Mutating a minibinder against a dinitrogenase iron-molybdenum cofactor biosynthesis domain

The target, a dinitrogenase iron-molybdenum cofactor biosynthesis domain-containing protein from Aquaspirillaceae: MHIALTCQNRRTLSAHAGRCRHFLLTDGERFRSVELDISQTLRESMQGGDWSSHPLAGIEVLITAGVGAGLVQGLARHGIRTVISAQSLPASALAEWLADPQGRAAGHPESIGGGGSHCHF

The starting binder, 90 residues long: SEEEEEEAVFGFTEKELRRRMKKALKDGASAEKLIRKLARNFTNKEHKKKIKLVLRLIFIQAEEFKKDEEQDSFTKNFFKLLEKMKKKQQ

Structure prediction before any mutation:
Amino acid sequence: MHIALTCQNRRTLSAHAGRCRHFLLTDGERFRSVELDISQTLRESMQGGDWSSHPLAGIEVLITAGVGAGLVQGLARHGIRTVISAQSLPASALAEWLADPQGRAAGHPESIGGGGSHCHF
Amino acid sequence: SEEEEEEAVFGFTEKELRRRMKKALKDGASAEKLIRKLARNFTNKEHKKKIKLVLRLIFIQAEEFKKDEEQDSFTKNFFKLLEKMKKKQQ
Repeated sequence: MHIALTCQNRRTLSAHAGRCRHFLLTDGERFRSVELDISQTLRESMQGGDWSSHPLAGIEVLITAGVGAGLVQGLARHGIRTVISAQSLPASALAEWLADPQGRAAGHPESIGGGGSHCHF
Repeated sequence: SEEEEEEAVFGFTEKELRRRMKKALKDGASAEKLIRKLARNFTNKEHKKKIKLVLRLIFIQAEEFKKDEEQDSFTKNFFKLLEKMKKKQQ
């Protein structure tokens, strides 16, 4: 499983995934830190260009404290599921998600209002 | 000063965990040894794999908390996470 977590300040999950430049990235065995160039932020990269050459290309899940709805849709076009976590510590957010990967939904209070949307079921 | 009788999680008190974390930050082999030692407390194969991944993330993050005050706070959060993981195993 290839997972990225936002970590702009290198300590806590970031609330603004689109502008985030620092990510914690794993292939399911090891973690590494990735710093994006300012021209390669997720917001910039979803405007166009070749995703396959992006430093985050190949991730399947993005874990963040917040994300805009437009970015969620952009990431979904590349097969990336966005997960929102209220956990401040990235390791806690990862543990939370791994314990219940089916129960998380995308959304950020800044972008969506935070009231919780339900699928039509 | 703190209580002389320290509670342990998976055989480590918070103080012991802090000491081992400091050593692991200087030596990657020590980090993997501590990860394997903590993971031995989980018998489910898939759960053990997930725990190791979480622990590896913890050690990458620990490098960002180098001042003693910050490391104390980080270690407390790490210890609490271990307690939570032990509870879920029950």

The site on the target spans strands carrying Leu24, Thr26 and Phe31, a helix running from Pro90 to Ala99, and loops bearing Arg10, Arg11, Glu29 and Leu89. The binder meets it mainly with its third and fourth helices. All structures and outcomes here are computed, and none has been checked by experiment. Each variant mutates the running best, initially the starting binder, and is compared with it.

Binder Leu53 rests against the target's Thr26, Gly28, Glu29, Phe31 and Leu94, while binder Glu70 forms a salt bridge with target Arg11. Does Leu53 to Met, with Glu70 to Phe, hurt or help binding?

Result: Neither, by prediction, and the running best stays. Met53 keeps most of leucine's contacts, Phe70 finds no steady partner, and binder Ser73 gains hydrogen bonding to target Ser92. Gains and losses may cancel.

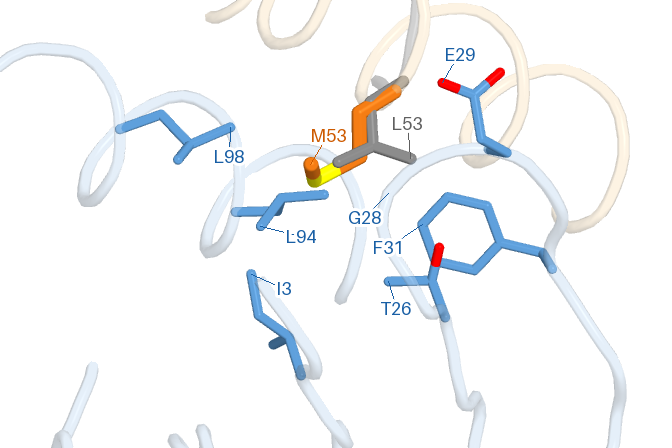
Leu53 to Met near target Thr26, Phe31 and Leu94, with the old side chain gray, the new one orange and target residues blue. The close-ups each come from a single predicted structure, whose polar contacts are dashed; the text goes by what most predictions agree on, which may be fewer bonds.

Binder Ile60, on the third helix, lies against target Phe31. Where does the Ile60 to Thr variant land relative to the running best?

Result: Below it in predicted binding. Thr60 still touches Phe31, but a smaller, more polar side chain probably covers the aromatic ring less well.

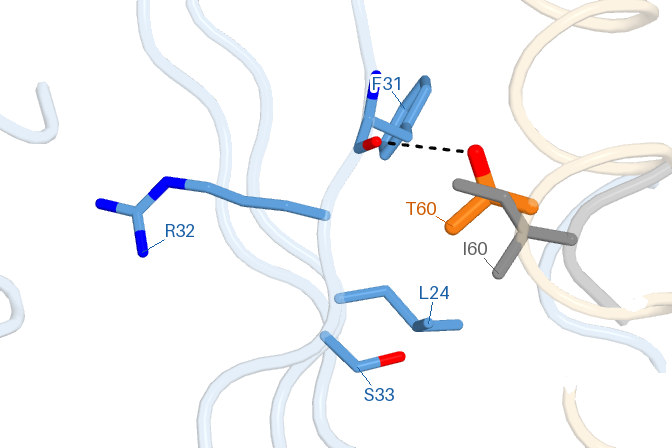
Ile60 to Thr beside target Leu24 and Phe31.

Binder Leu57 sits among the target's Leu24, Phe31, Pro90, Ala91 and Leu94. Could Leu57 to Ala give the binder a tighter hold?

Result: No, the predicted hold is far looser. Ala57 reaches only Phe31 and Ala91, likely leaving a hollow between the target's strands and helix.

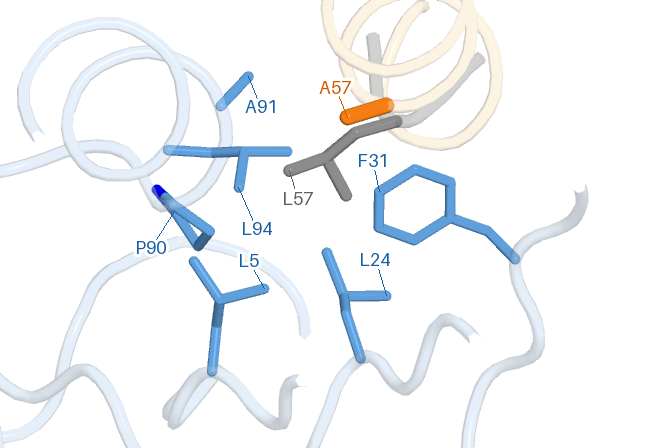
Leu57 to Ala among target Leu24, Phe31, Pro90 and Leu94.

Binder Lys50 leans on target Leu98 and hydrogen-bonds to its backbone, while binder Leu53 covers the patch around target Thr26 and Phe31. Does Lys50 to His, with Leu53 to Ala, make the association less stable?

Result: Yes, much less stable in the prediction. His50 touches Leu98 without the hydrogen bond, Ala53 reaches only target Gly28, and the binder shifts position. Either loss could be responsible.

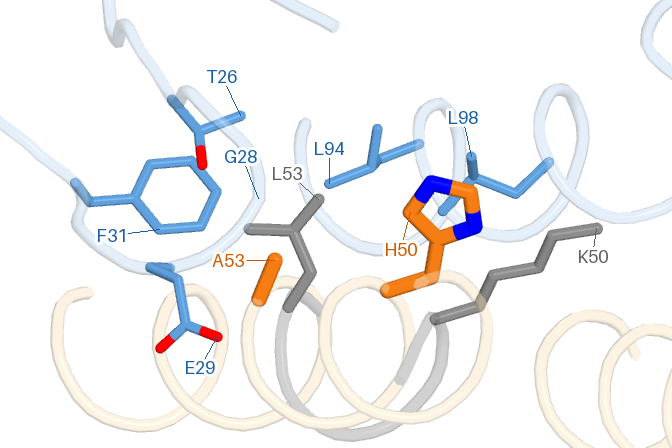
Leu53 to Ala and Lys50 to His near target Gly28, Phe31 and Leu98.

Binder Arg56 hydrogen-bonds to the backbone of target Glu29, and Phe65, in a binder loop, lies against target Arg11. Does Arg56 to Val, with Phe65 to Ser, hurt or help?

Result: It hurts predicted binding badly. Val56 has no lasting contact, Ser65 only grazes target Leu89, and the binder settles differently. Losing a hydrogen bond donor and an aromatic ring together probably frees two points of attachment.

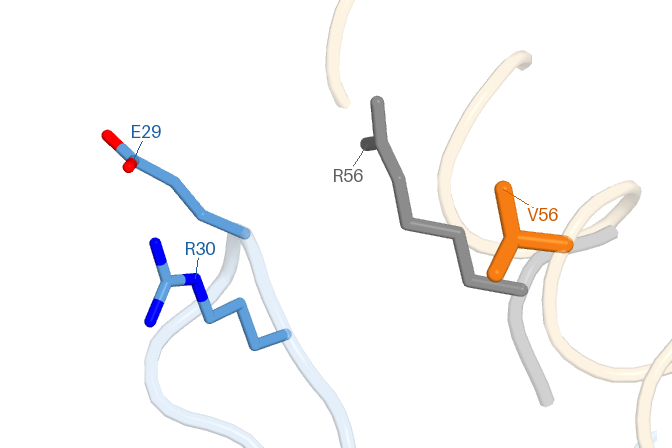
Arg56 to Val beside target Glu29 and Arg30.

Binder Gln61 hydrogen-bonds to the backbone of target Arg11 and Ala91 and touches target Leu24 and Pro90. Where does Gln61 to Glu land?

Result: Far below the running best, by prediction. Glu61 touches Pro90 and Ala91, but the hydrogen bonds vanish and the binder moves. Glutamine's amide can both donate and accept, whereas charged glutamate only accepts and is costly to bury, which likely explains the drop.

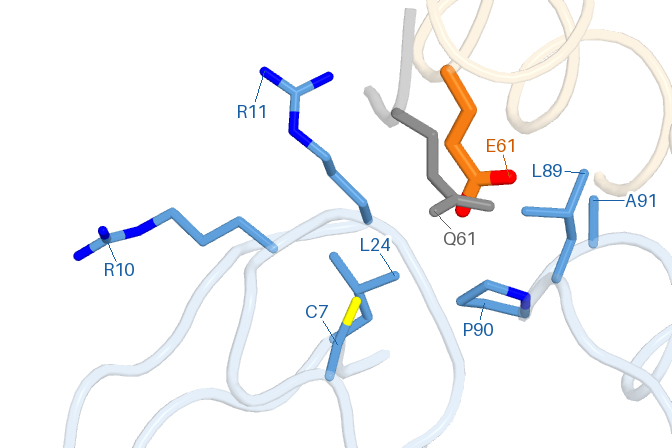
Gln61 to Glu among target Arg11, Leu24, Pro90 and Ala91.

Binder Phe65 contacts target Arg11, and Leu81, on the binder's fourth helix, contacts target Ala91 and Ser92. Could Phe65 to Met, with Leu81 to Ala, tighten the hold?

Result: No, a looser hold is predicted. Met65 just brushes Arg11, and Ala81 scarcely reaches target Ala95. Thinner packing at either position could account for it.

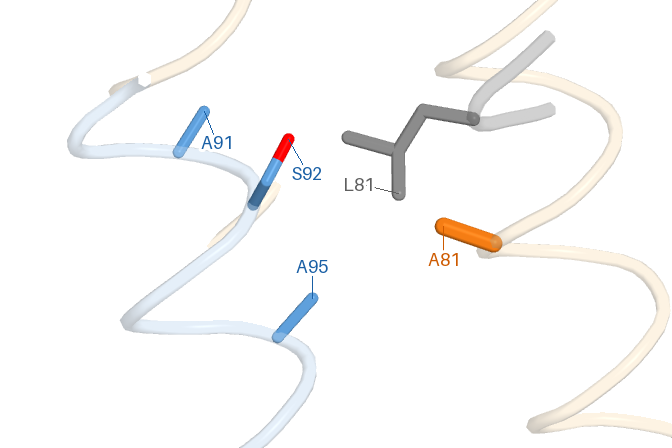
Leu81 to Ala facing target Ala91, Ser92 and Ala95.

The binder's own Gly28, in its second helix, has no steady contact with the target. Does Gly28 to Pro make the association less stable?

Result: Yes, the modelled association is less stable. Pro28 makes no steady contact either, so the interface offers no explanation. Proline's rigid backbone may disturb the binder's fold.

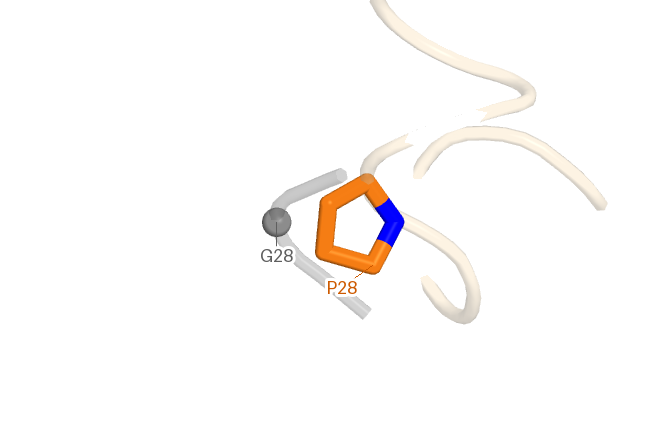
Gly28 to Pro in the binder, with no target residue close enough to draw.

Binder Asn77, on the fourth helix, touches target Leu89. Does Asn77 to Glu hurt or help?

Result: It helps predicted binding, and this variant becomes the running best. Glu77 forms a salt bridge with target Arg11, replacing the one from binder Glu70, and binder Ser73 gains a hydrogen bond to the same arginine. The longer, acidic side chain seems well placed for that positive charge.

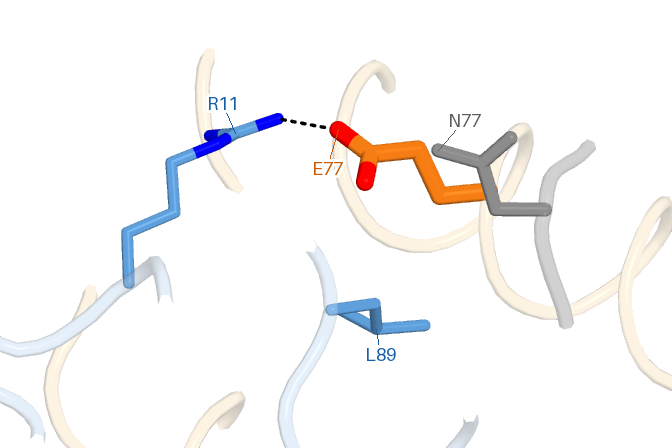
Asn77 to Glu near target Arg11 and Leu89.

Binder Val54 fits against Ala91, Leu94 and Ala95 on the target's helix. Where does Val54 to Phe land?

Result: Far below the running best in predicted binding. Phe54 keeps the alanines but loses Leu94, and binder Leu57 loses some of its packing. The ring is probably too bulky for the gap between the helices.

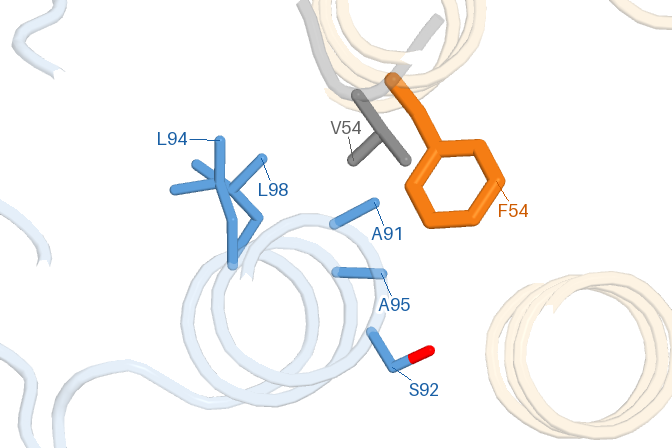
Val54 to Phe against target Ala91, Leu94 and Ala95.

Binder Leu81 sits against target Ala91 and Ser92. Could Leu81 to Ile give a tighter hold?

Result: Yes, a tighter hold is predicted, and Ile81 joins Glu77 in the running best. Its partners are unchanged, but binder Gln61 bonds to the backbone of target Ala91 and binder Phe65 reaches target Leu89, while some other packing is lost. Isoleucine's different branching may subtly reseat the helices.

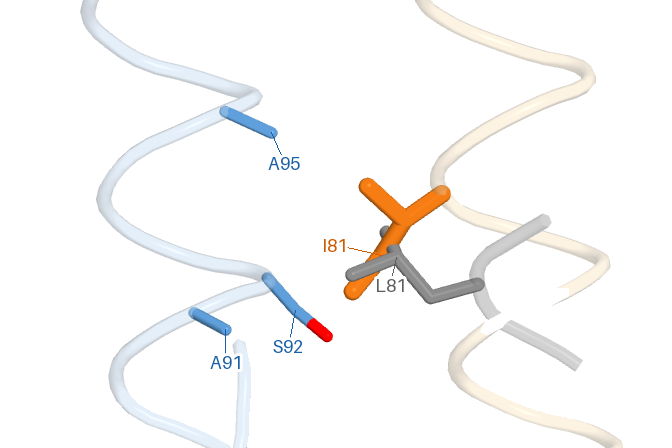
Leu81 to Ile beside target Ala91 and Ser92.

Binder Phe65 now lies against both Arg11 and Leu89 of the target. Does Phe65 to Glu make the association less stable?

Result: Yes, predicted stability falls sharply. Glu65 forms a salt bridge with Arg11 but leaves Leu89, and neighbouring binder Glu64 loses its contacts with target Arg10 and Arg11. A charge pair apparently cannot replace the ring's broad surface, and another acid next to Glu64 may add repulsion.

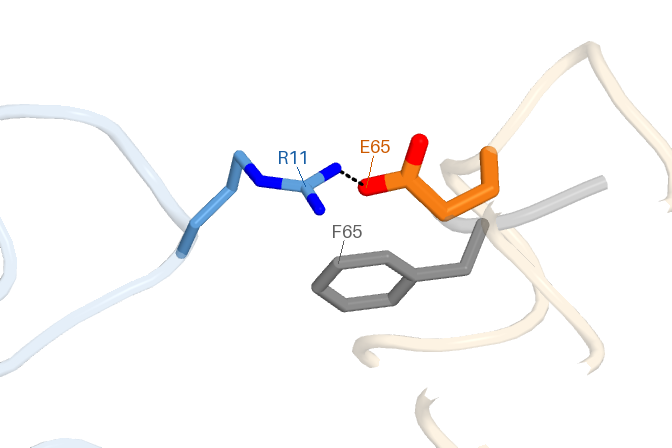
Phe65 to Glu by target Arg11, with the old binder laid onto the new pose.

Binder Leu57 still occupies the pocket lined by target Leu24, Phe31, Pro90, Ala91 and Leu94. Does Leu57 to Gly hurt or help?

Result: It hurts predicted binding severely. Gly57 makes only faint contact with Phe31 and Ala91. As with alanine, the pocket is probably left unfilled, and glycine may also weaken the helix.

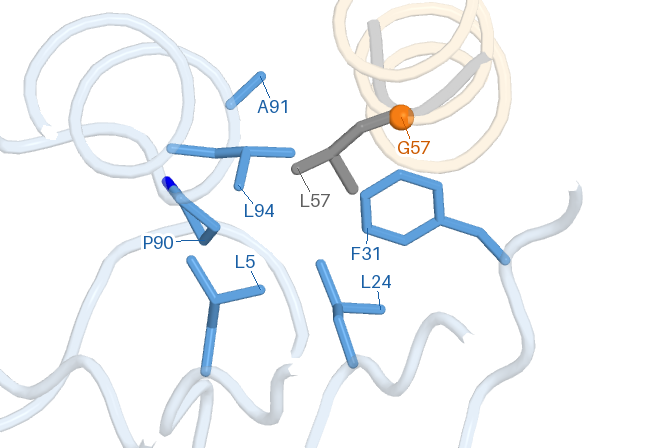
Leu57 to Gly among target Leu24, Phe31, Pro90 and Leu94.

Binder Lys50 touches target Leu98 and donates a hydrogen bond to its backbone. Where does Lys50 to Glu land?

Result: Below the running best, by prediction. Glu50 still touches Leu98 and gains a salt bridge with target Arg104, but loses the hydrogen bond. Exposed carbonyls near the end of the target's helix likely suit a positive donor better.

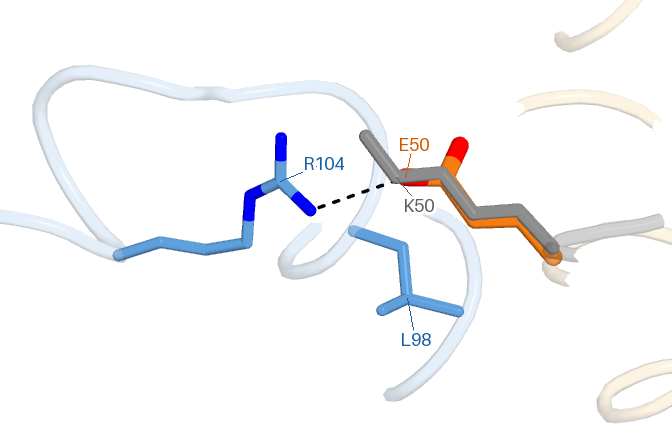
Lys50 to Glu near target Leu98 and Arg104.

Binder Leu53 contacts target Thr26, Gly28 and Phe31, while binder Ile58 only skims target Ala91. Could Leu53 to Ile, with Ile58 to Val, tighten the hold?

Result: No, the computed hold is looser. Ile53 loses Thr26, and Val58 remains marginal. Isoleucine's shorter reach is a plausible cause, though the mutations are not tested separately.

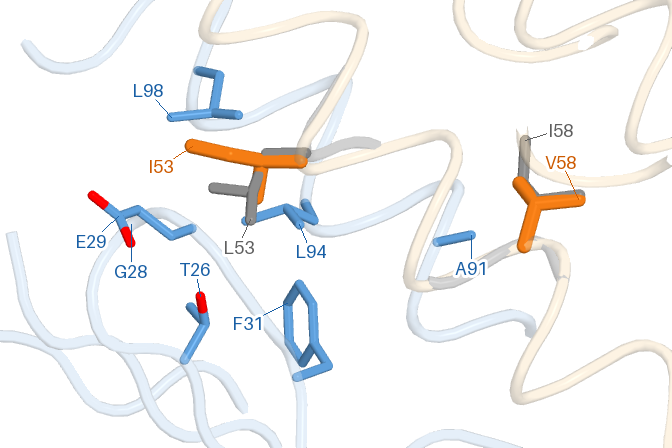
Leu53 to Ile and Ile58 to Val near target Thr26, Phe31 and Ala91.

Binder Lys84, in the fourth helix, has no steady partner on the target. Does Lys84 to Pro make the association less stable?

Result: Yes, it is predicted to be less stable. Pro84 touches target Glu96, but binder Ile81 loses target Ser92 and binder Phe65 loses target Leu89. Proline cannot donate a backbone hydrogen bond and probably distorts the helix.

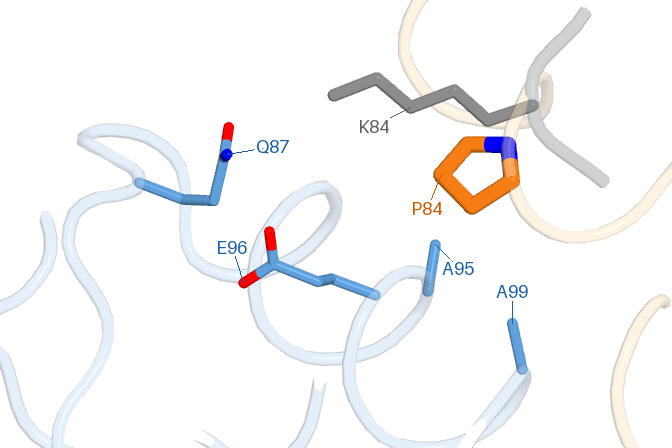
Lys84 to Pro near target Ala95, Glu96 and Ala99.

Binder Arg56 bonds to the backbone of target Glu29, and binder Lys88 touches target Ala99. Does Arg56 to Asn, with Lys88 to Gln, hurt or help?

Result: It helps predicted binding, and both mutations enter the running best. Asn56 lies against target Arg30 and hydrogen-bonds to the backbone of target Phe31, while Gln88 keeps Ala99. A short amide may suit the strand's edge, but the gain belongs to the pair.

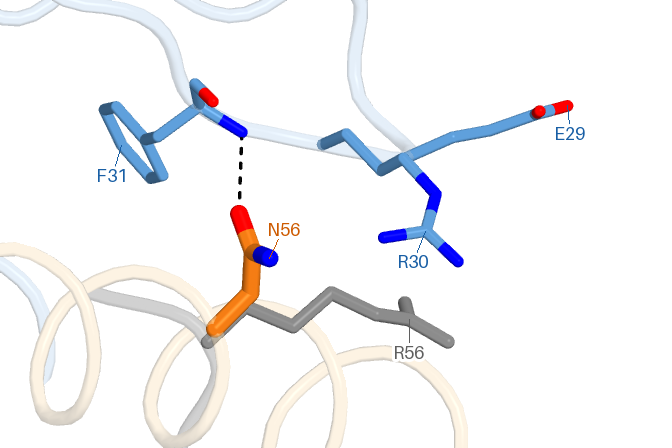
Arg56 to Asn beside target Glu29, Arg30 and Phe31.

Binder Ile60 rests on target Phe31, and binder Phe65 on target Arg11 and Leu89. Where does Ile60 to His, with Phe65 to Tyr, land?

Result: Below the running best in the prediction. His60 keeps Phe31, adds target Arg32 and hydrogen-bonds to target Ser33, but Tyr65 loses Leu89. Binder Asn56 trades its bond to Phe31 for one to target Glu29, and binder Gln61 loses its bond to target Ala91. The new contacts may come at the expense of better ones.

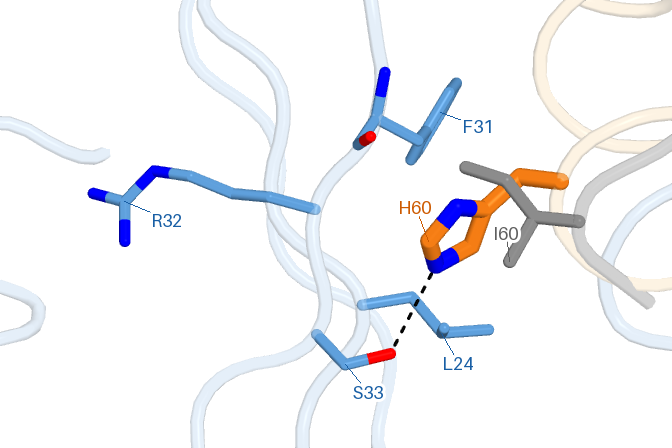
Ile60 to His near target Phe31, Arg32 and Ser33.

Ala8, in a binder loop, has no steady target contact, while binder Ile60 lies on target Phe31. Could Ala8 to Ile, with Ile60 to His, tighten the hold?

Result: No, a far looser hold is predicted. Ile8 makes no steady contact. His60 again reaches target Arg32 and Ser33 and also bonds to the backbone of Phe31, while binder Asn56 and Gln61 change as before. That repetition suggests histidine unsettles its neighbours, but the contacts do not explain the larger drop.

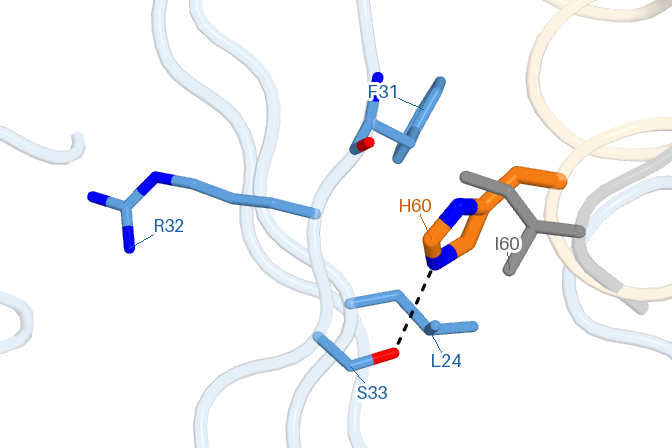
Ile60 to His beside target Leu24, Phe31, Arg32 and Ser33.

The best design overall carries Arg56 to Asn, Asn77 to Glu, Leu81 to Ile and Lys88 to Gln. Its predicted binding is far better than the starting binder's, and its interface is modelled with confidence.

The final sequence: SEEEEEEAVFGFTEKELRRRMKKALKDGASAEKLIRKLARNFTNKEHKKKIKLVLNLIFIQAEEFKKDEEQDSFTKEFFKILEKMKKQQQ

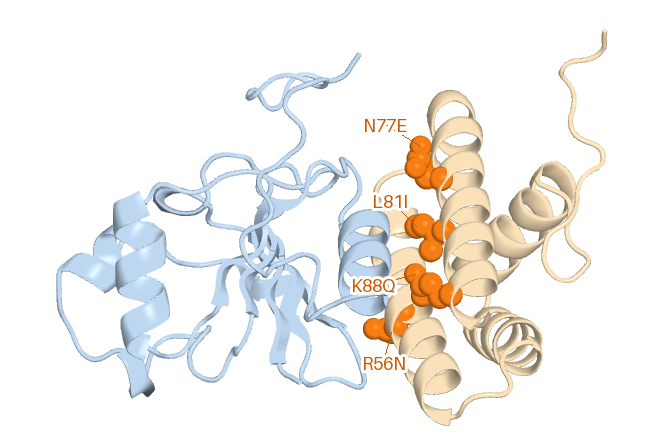
The final complex, with the target pale blue, the binder pale orange and side chains that differ from the start as orange spheres.

What does this target want from a binder? The predictions favor a closely fitted hydrophobic stripe on the binder's third helix: Leu57 filling the pocket between target Phe31 and Leu94, compact Val54 against the target's helix, leucine or perhaps methionine at 53, and Ile60 over target Phe31. Around it they favor side chains that hydrogen-bond to the target's backbone: Lys50, neutral Gln61, and Asn56, which is tested only alongside Gln88.

Toward target Arg11 and Leu89, they favor the binder's Phe65 with Glu77 nearby, although in the final model Glu77 rests on Leu89 and binder Glu70 supplies the salt bridge. Against target Ala91 and Ser92, they prefer isoleucine to leucine at binder position 81. They argue against shrinking the binder's Leu57, putting a bulky ring at 54, polar residues at 60, glutamate at 50, 61 or 65, and proline in its helices, even where the mutation brings a new salt bridge or hydrogen bond.